Biochemist: A phenylalanine sits on one helix of this site, a turn away from a glycine. The target is kinesin light chain from Bdelloidea, and the binder is an antibody Fv, numbered sequentially along each chain.

The target sequence is: MGNYPKAFSYYGKALEIRQQSLPSNHPDLASSYNNIGFVHNDMGNYPEALSLHEKVLKIRQQSLPSNHRDLAQSYNNIGLVHENMGIYSKARTFYERAIQIAQQSLSSNHPKLQMLRNNLERVKNK

The starting antibody is: VH: QVQLVQSGAEVKKPGASVKVSCKASGYNFIDLDINWMRQAPGQGLEWMGWISSLLDKITYADKFQGRVTFTLDTSISTAYMELSRLRSDDTAVYYCARNYLLSLIGGLSKWGQGTLVTVSS VL: DVVMTQSPLSLPVTLGQPASISCRSSQSVTKFGGVNLLHWYLQKPGQSPQLLIYLVSERDWGVPDRFSGSGSGTDFTLKISRVEAEDVGVYYCMQTAQRPNTFGQGTKLEIK

Folding the sequences together gives this model.
Amino acid sequence: MGNYPKAFSYYGKALEIRQQSLPSNHPDLASSYNNIGFVHNDMGNYPEALSLHEKVLKIRQQSLPSNHRDLAQSYNNIGLVHENMGIYSKARTFYERAIQIAQQSLSSNHPKLQMLRNNLERVKNK
Amino acid sequence: QVQLVQSGAEVKKPGASVKVSCKASGYNFIDLDINWMRQAPGQGLEWMGWISSLLDKITYADKFQGRVTFTLDTSISTAYMELSRLRSDDTAVYYCARNYLLSLIGGLSKWGQGTLVTVSS
Amino acid sequence: DVVMTQSPLSLPVTLGQPASISCRSSQSVTKFGGVNLLHWYLQKPGQSPQLLIYLVSERDWGVPDRFSGSGSGTDFTLKISRVEAEDVGVYYCMQTAQRPNTFGQGTKLEIK
């Protein structure tokens, strides 16, 4: 955390290797984009963070069932970027979608579902 | 294995246009984030601009405003640069380049072999 | 535009000796809470440029550890601890903090 050049070096090299051998919808490519997206979001480069997390969502929508927890994760990640950008109406929409998906497969007291609800609560009245 | 392959050298007359292609090969899949540079004989590198499929954005350096157009054909992993109203001082090697961090934050990690464009009467 | 000024422009070096190249920007190239968007390239004779170092100090794949970069804000340095024959060429710095992206004039390293 805080050493963004080394993080980009690590994740960028992994992505380059995966792009040479994996199809565009492979889960490991989604993981690579997700990791790079988090680094961009943490350093404040929100446009690239958003583009990467949207790419993850597209890959996962094409390969996973509609109630899969990784889809909920992707909607949550896009919500986090919008929240950091101060676009609270969009952040709320993405958090609500994440919760809707997660509720289909997680118990009502699951820690991940509660984290999603906390995220929604944080932006709900803004 | 992984490389950017550019189209071959071109000889043009003043006032013509040239279109240089840049194909990403050795990848199963690639987002096109392509920068264009040129290098006149015996001179340094000059950035002309970039096009990004990831950001859905094009930026041209002001010097080339109105004369250069970047396009993408993502179905064949190819970027194009077209420079119009050519002058003799447009004689240069033209390069495409990308980086594997999906932005210029990581520098230009892969370069094409260059395309010599000669403009002479 | 951000002007990148390299010194020296010509750098004759004896094999095995260190070399140092300076790159100064007319404006800060620091973005995103402390990230310096400054990169170094080597263009060997008759070849395309190749990335050496990105983000000031990160060596690209396959670049020997005798190459190192340092600096922040507006002042940056590329060092070669022991120059080898294959290090001959023109070195460029480039900033990507502000559009248009800009290169230094180049530093030609030669063996004397």

Structural biologist: That is target Phe8, near Gly12. Every structure and outcome here is predicted by computation, and none is measured.

Biochemist: Heavy-chain Tyr100 lies against target Gly12 and Lys13. Can you tell me whether Tyr100→Ser damages the interface?

Structural biologist: Yes, predicted binding suffers badly, and the mutant has no reliable pose. Glycine leaves an open patch on the helix that a ring can cover, and serine is probably too small to do so.

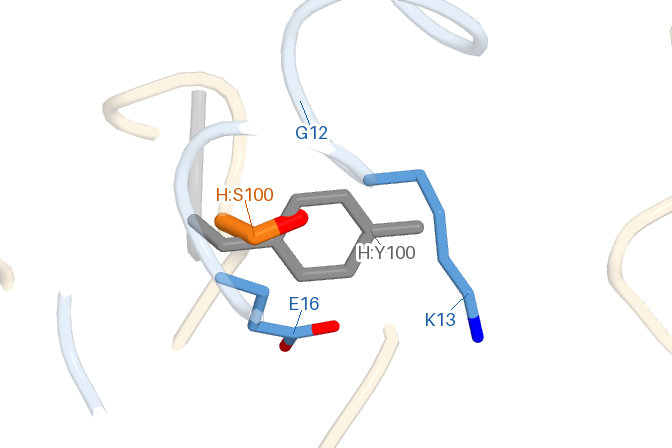
Heavy-chain Tyr100→Ser, with the old side chain gray, the new one orange, and target Gly12, Lys13 and Glu16 blue. Each close-up shows one of several predicted models, with close polar atoms joined by dashes; a bond that most other predictions lack is treated as absent in the text.

Biochemist: Heavy-chain Asn28 hydrogen-bonds to the target backbone at Gln19 and Ser21 and touches Leu22. Would swapping the parent sequence for Asn28→Leu improve our hit?

Structural biologist: No, it is a predicted setback, with uncertain placement. Leucine has no amide, so it presumably gives up the side-chain bond to target Ser21.

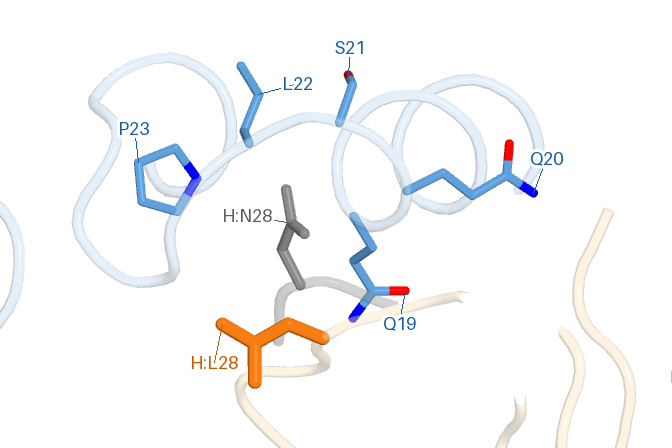
Heavy-chain Asn28→Leu beside target Gln19, Ser21 and Leu22.

Biochemist: Light-chain Phe32 rests on target Met43, Gly44 and Asn45. What's Phe32→Ile likely to do to binding?

Structural biologist: It is expected to diminish it sharply. No convincing complex emerges, but a flat ring may cover this helix end better than a branched side chain.

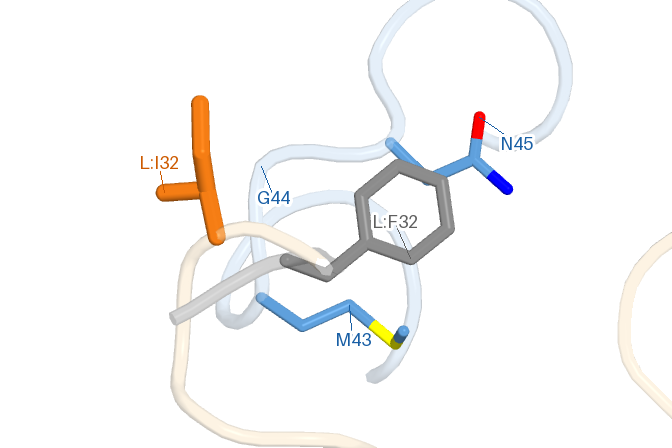
Light-chain Phe32→Ile, overlaid on the parent pose, with target Met43, Gly44 and Asn45.

Biochemist: Heavy-chain Leu102 touches target Leu15 and Tyr33, while heavy-chain Tyr100 covers target Gly12 and Lys13. Does Tyr100→Phe with Leu102→Phe damage the interface?

Structural biologist: No, predicted binding holds about level, and the parent sequence stays. Heavy-chain Phe100 keeps target Gly12, Phe102 only grazes target Tyr33, and heavy-chain Ser103 loses its hydrogen bond to target Glu48. The tyrosine hydroxyl looks dispensable, although the changes could offset each other.

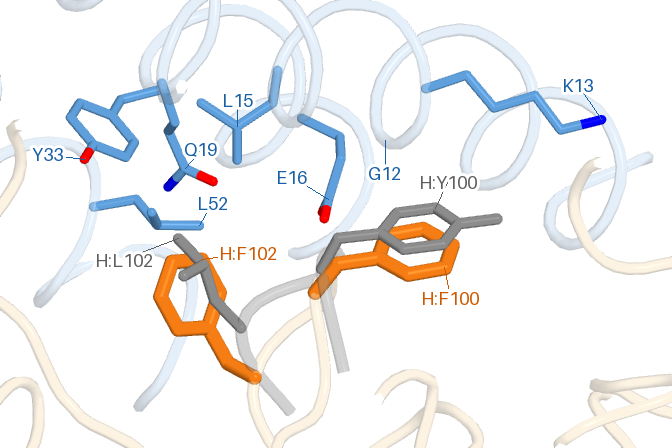
Heavy-chain Tyr100→Phe and Leu102→Phe with target Gly12, Lys13, Leu15 and Tyr33.

Biochemist: Light-chain Glu58 touches target Pro5 and forms a salt bridge with Lys6. Would Glu58→Tyr improve our hit, paired with light-chain Phe32→Tyr at target Met43 to Asn45?

Structural biologist: No, the prediction is a setback, without a dependable pose. Losing the salt bridge could matter, but so could the added hydroxyl at position 32.

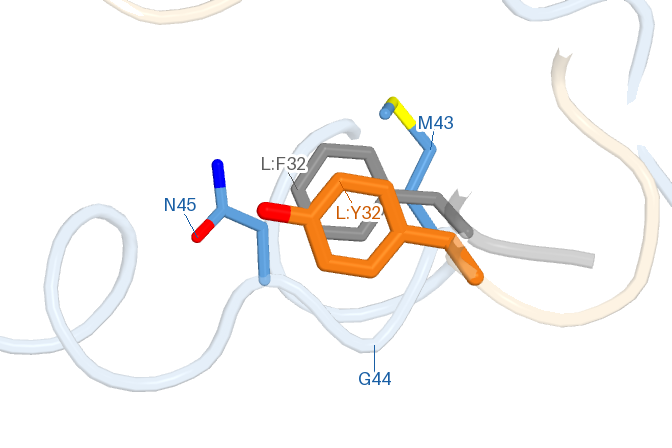
Light-chain Phe32→Tyr beside target Met43, Gly44 and Asn45.

Biochemist: Light-chain Leu55 sits against target Pro5. What's Leu55→Ile likely to do?

Structural biologist: Greatly diminish predicted binding, leaving the docking unresolved. Isoleucine has the same volume but branches nearer the backbone, so shape is the probable issue.

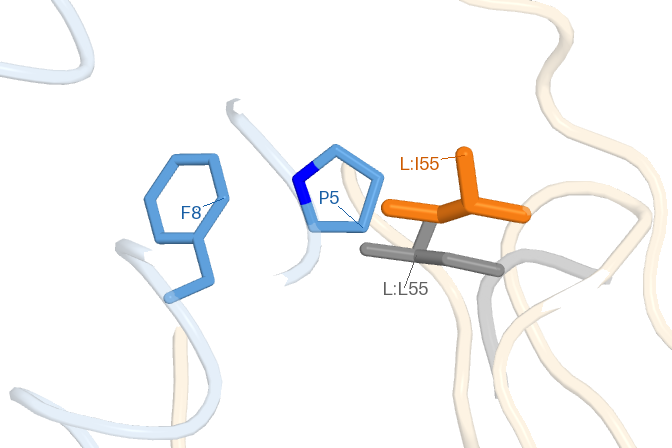
Light-chain Leu55→Ile with target Pro5 and Phe8.

Biochemist: At that same contact with target Pro5, does light-chain Leu55→Arg damage the interface?

Structural biologist: Yes, modelled binding suffers severely, again with no trustworthy arrangement. A long, charged side chain probably suits the nonpolar proline ring poorly.

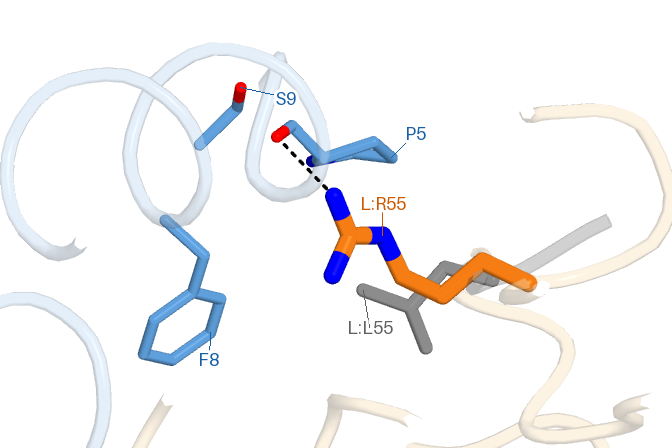
Light-chain Leu55→Arg with target Pro5, Phe8 and Ser9.

Biochemist: The heavy chain has its own Leu55, against target Glu48. Would heavy-chain Leu55→Val improve on the parent sequence?

Structural biologist: No, it is a large predicted setback, and the antibody's position is unclear. Valine may fall short of the target, though that contact alone hardly explains so large an effect.

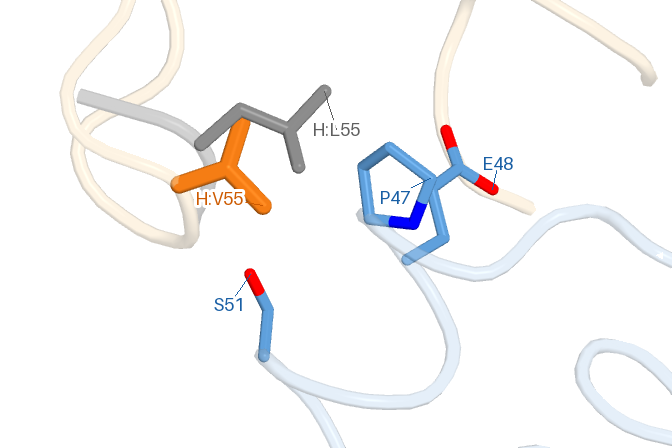
Heavy-chain Leu55→Val, overlaid on the parent pose, with target Pro47, Glu48 and Ser51.

Biochemist: Light-chain Val35 touches target Tyr4 and shares target Met43 with light-chain Phe32. What are Phe32→Tyr and Val35→Tyr likely to do together?

Structural biologist: Diminish binding greatly, by prediction, with no settled pose. A ring in place of valine might crowd the target, but neither change is isolated.

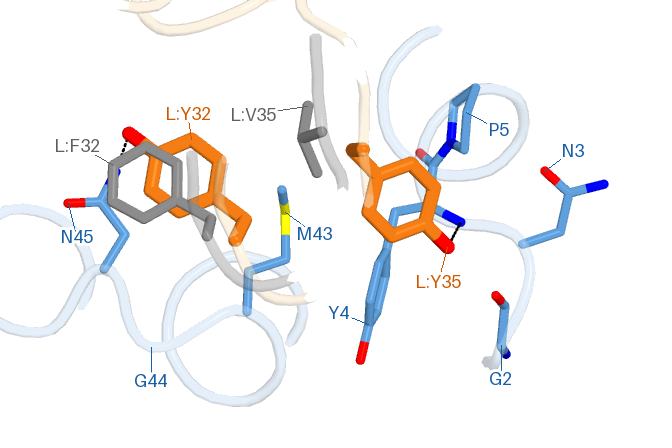
Light-chain Phe32→Tyr and Val35→Tyr with target Tyr4, Met43, Gly44 and Asn45.

Biochemist: Heavy-chain Tyr27 hydrogen-bonds to target Glu16 and lies along Gln19 and Gln20. Does Tyr27→Arg damage the interface when combined with light-chain Phe32→Tyr at target Met43 to Asn45?

Structural biologist: Yes, computed binding suffers heavily, and the geometry is too uncertain to show any salt bridge. Arginine may lose the ring's packing. However, every mutant carrying light-chain Tyr32 so far does worse, so that change is also suspect.

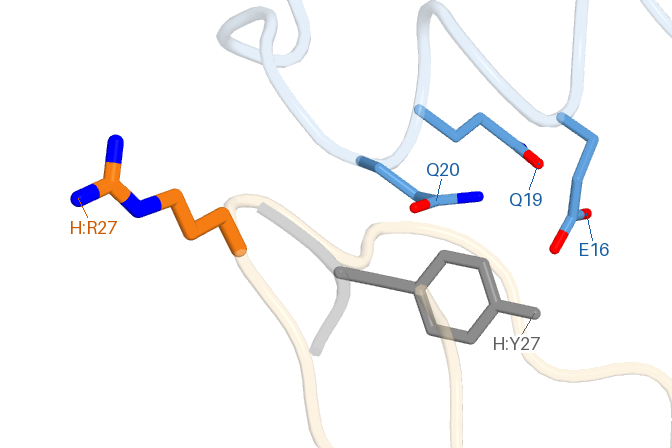
Heavy-chain Tyr27→Arg, overlaid on the parent pose, with target Glu16, Gln19 and Gln20.

Biochemist: Light-chain Arg59 makes no consistent contact with the target. Would Arg59→Trp improve our hit, together with heavy-chain Tyr100→Phe over target Gly12 and Lys13?

Structural biologist: Yes, it is a predicted improvement, and both changes enter the parent sequence. Heavy-chain Phe100 stays on target Gly12, and light-chain Trp59 hydrogen-bonds through its backbone to target Lys13. Light-chain Leu55, Glu58 and Trp61 gain contacts with target Phe8, Ser9 and Ile17, respectively, while heavy-chain Asn28 loses its backbone bond to target Gln19. Tryptophan may help seat its loop along the helix, but the credit belongs to the pair.

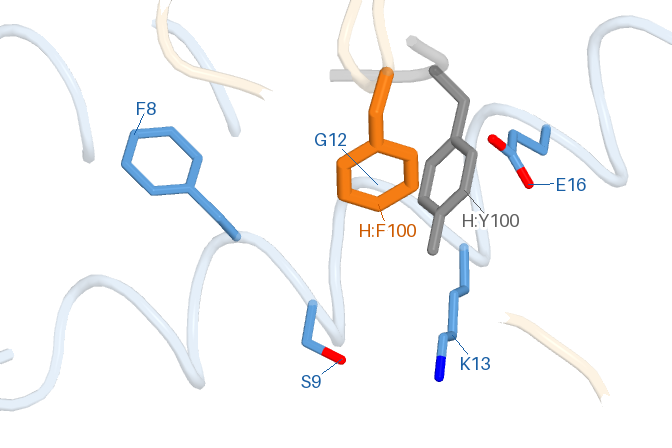
Heavy-chain Tyr100→Phe with target Phe8, Gly12, Lys13 and Glu16.

Biochemist: Heavy-chain Leu55 meets target Glu48, and light-chain Leu55 now spans target Pro5 and Phe8. What are heavy-chain Leu55→Arg and light-chain Leu55→Val likely to do?

Structural biologist: Diminish predicted binding. The arginine forms a salt bridge with target Glu48, but the valine reaches only target Pro5. Heavy-chain Ile30 also loses target Ser24, and light-chain Phe32 loses target Gly44. The lost packing may outweigh the new charge pair.

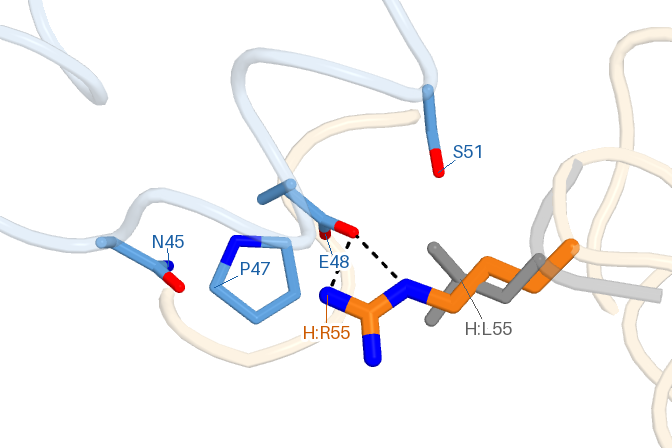
Heavy-chain Leu55→Arg with target Asn45, Pro47, Glu48 and Ser51.

Biochemist: Heavy-chain Leu101 leans on target Phe8. Can you tell me whether Leu101→Arg damages the interface?

Structural biologist: Yes, binding is expected to suffer greatly, and no clear pose remains. The likely cost is burying a bulky, charged group against a nonpolar surface.

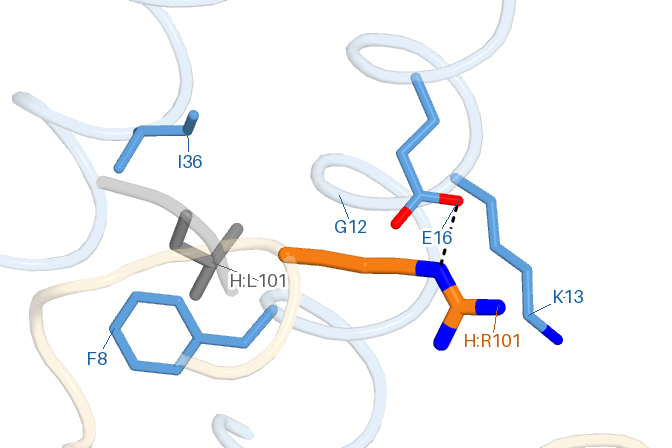
Heavy-chain Leu101→Arg with target Phe8, Gly12 and Ile36.

Biochemist: Light-chain Gly33 just brushes target Met43. Would swapping the parent sequence for Gly33→Lys improve our hit?

Structural biologist: Yes, the prediction is an improvement, and the change is carried forward. Lysine lies against target Asp42 and Met43, hydrogen-bonds to the Asp42 backbone, and pairs its own backbone with that of Met43. Exposed carbonyls at a helix end welcome donors and positive charge, which may explain the gain. Elsewhere, heavy-chain Asn28 regains its bond to target Gln19 and touches Leu22, while heavy-chain Leu55 leaves target Glu48.

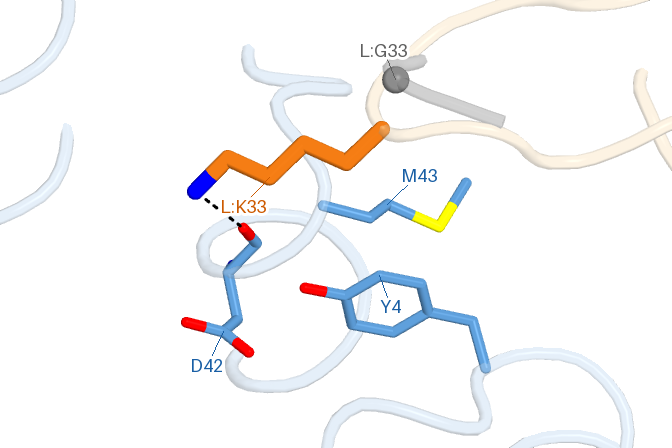
Light-chain Gly33→Lys with target Tyr4, Asp42 and Met43.

Biochemist: In this parent sequence, heavy-chain Leu101 touches target Phe8, Gly12 and Ile36. What's Leu101→Ala likely to do?

Structural biologist: Enhance predicted binding, so it joins the parent sequence. Alanine keeps target Phe8 and Gly12 but gives up Ile36. Heavy-chain Phe100 and Ser103 now reach target Phe8, and heavy-chain Leu55 returns to target Glu48. A smaller side chain probably lets the loop settle closer, which also fits the poor result with arginine.

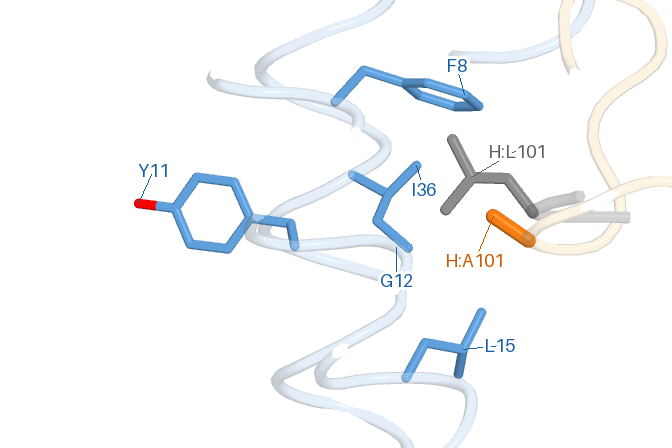
Heavy-chain Leu101→Ala with target Phe8, Gly12 and Ile36.

Biochemist: Heavy-chain Ser103 touches target Phe8 and hydrogen-bonds to Glu48. Does Ser103→Asp damage the interface?

Structural biologist: Yes, modelled binding suffers badly, with no credible placement. Aspartate replaces a hydrogen-bond donor with a negative charge that probably repels target Glu48.

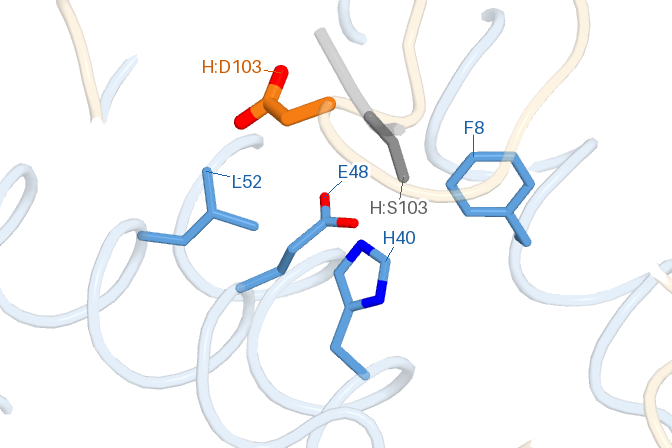
Heavy-chain Ser103→Asp, overlaid on the parent pose, with target Phe8, His40 and Glu48.

Biochemist: Heavy-chain Leu54 touches target Ser51, and heavy-chain Phe100 covers target Phe8, Ser9, Gly12, Lys13 and Glu16. Would Leu54→Ile with Phe100→Ser improve our hit?

Structural biologist: No, it is a major predicted setback, and the pose is doubtful. Losing the ring is a plausible cause, given the earlier serine mutant there, though isoleucine may contribute.

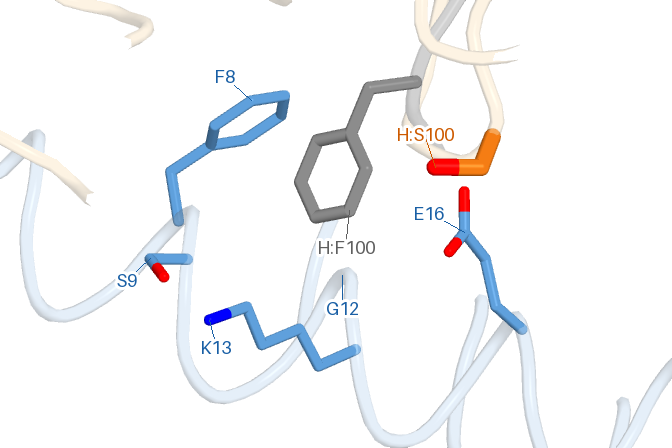
Heavy-chain Phe100→Ser, overlaid on the parent pose, with target Phe8, Ser9, Gly12, Lys13 and Glu16.

Biochemist: Which sequence comes out best overall?

Structural biologist: The one with heavy-chain Tyr100→Phe and Leu101→Ala plus light-chain Gly33→Lys and Arg59→Trp. It is predicted to bind far better than the start, with a confidently modelled interface.

Its sequence is: VH: QVQLVQSGAEVKKPGASVKVSCKASGYNFIDLDINWMRQAPGQGLEWMGWISSLLDKITYADKFQGRVTFTLDTSISTAYMELSRLRSDDTAVYYCARNFALSLIGGLSKWGQGTLVTVSS VL: DVVMTQSPLSLPVTLGQPASISCRSSQSVTKFKGVNLLHWYLQKPGQSPQLLIYLVSEWDWGVPDRFSGSGSGTDFTLKISRVEAEDVGVYYCMQTAQRPNTFGQGTKLEIK

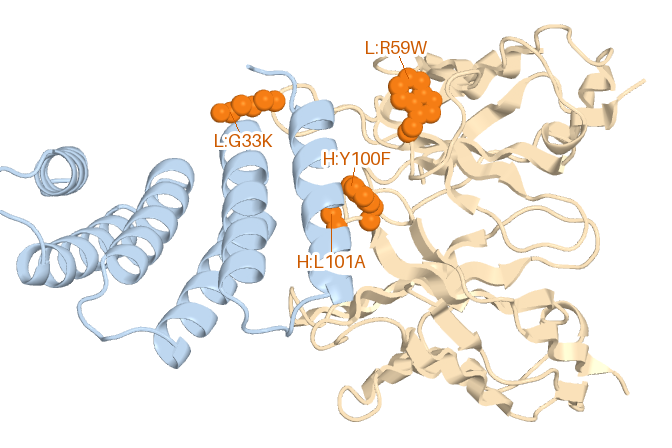
The whole final complex, with the target pale blue, the binder pale orange, and side chains that differ from the start as orange spheres.

Biochemist: So what does this target want from a binder?

Structural biologist: The predictions favor close, nonpolar packing around target Phe8 and Gly12: an aromatic ring at heavy-chain 100, a small residue at 101, and Ile105 reaching toward target His40 and Met43. They also favor a neutral donor, heavy-chain Ser103, facing target Glu48, with leucine at heavy-chain 55 alongside.

On the light chain, they favor Phe32 and Lys33 at the helix end around target Met43, and Leu55 across target Pro5 and Phe8. Light-chain Val35, Glu58 and Trp59 and heavy-chain Tyr27 have support only from paired changes.

They disfavor serine at heavy-chain 100, arginine at heavy-chain 101 or light-chain 55, and an acid at heavy-chain 103. Leucine at heavy-chain 28 also fares worse. Even conservative swaps to isoleucine or valine look risky at light-chain 32 and either chain's position 55, where shape seems to matter as much as hydrophobicity.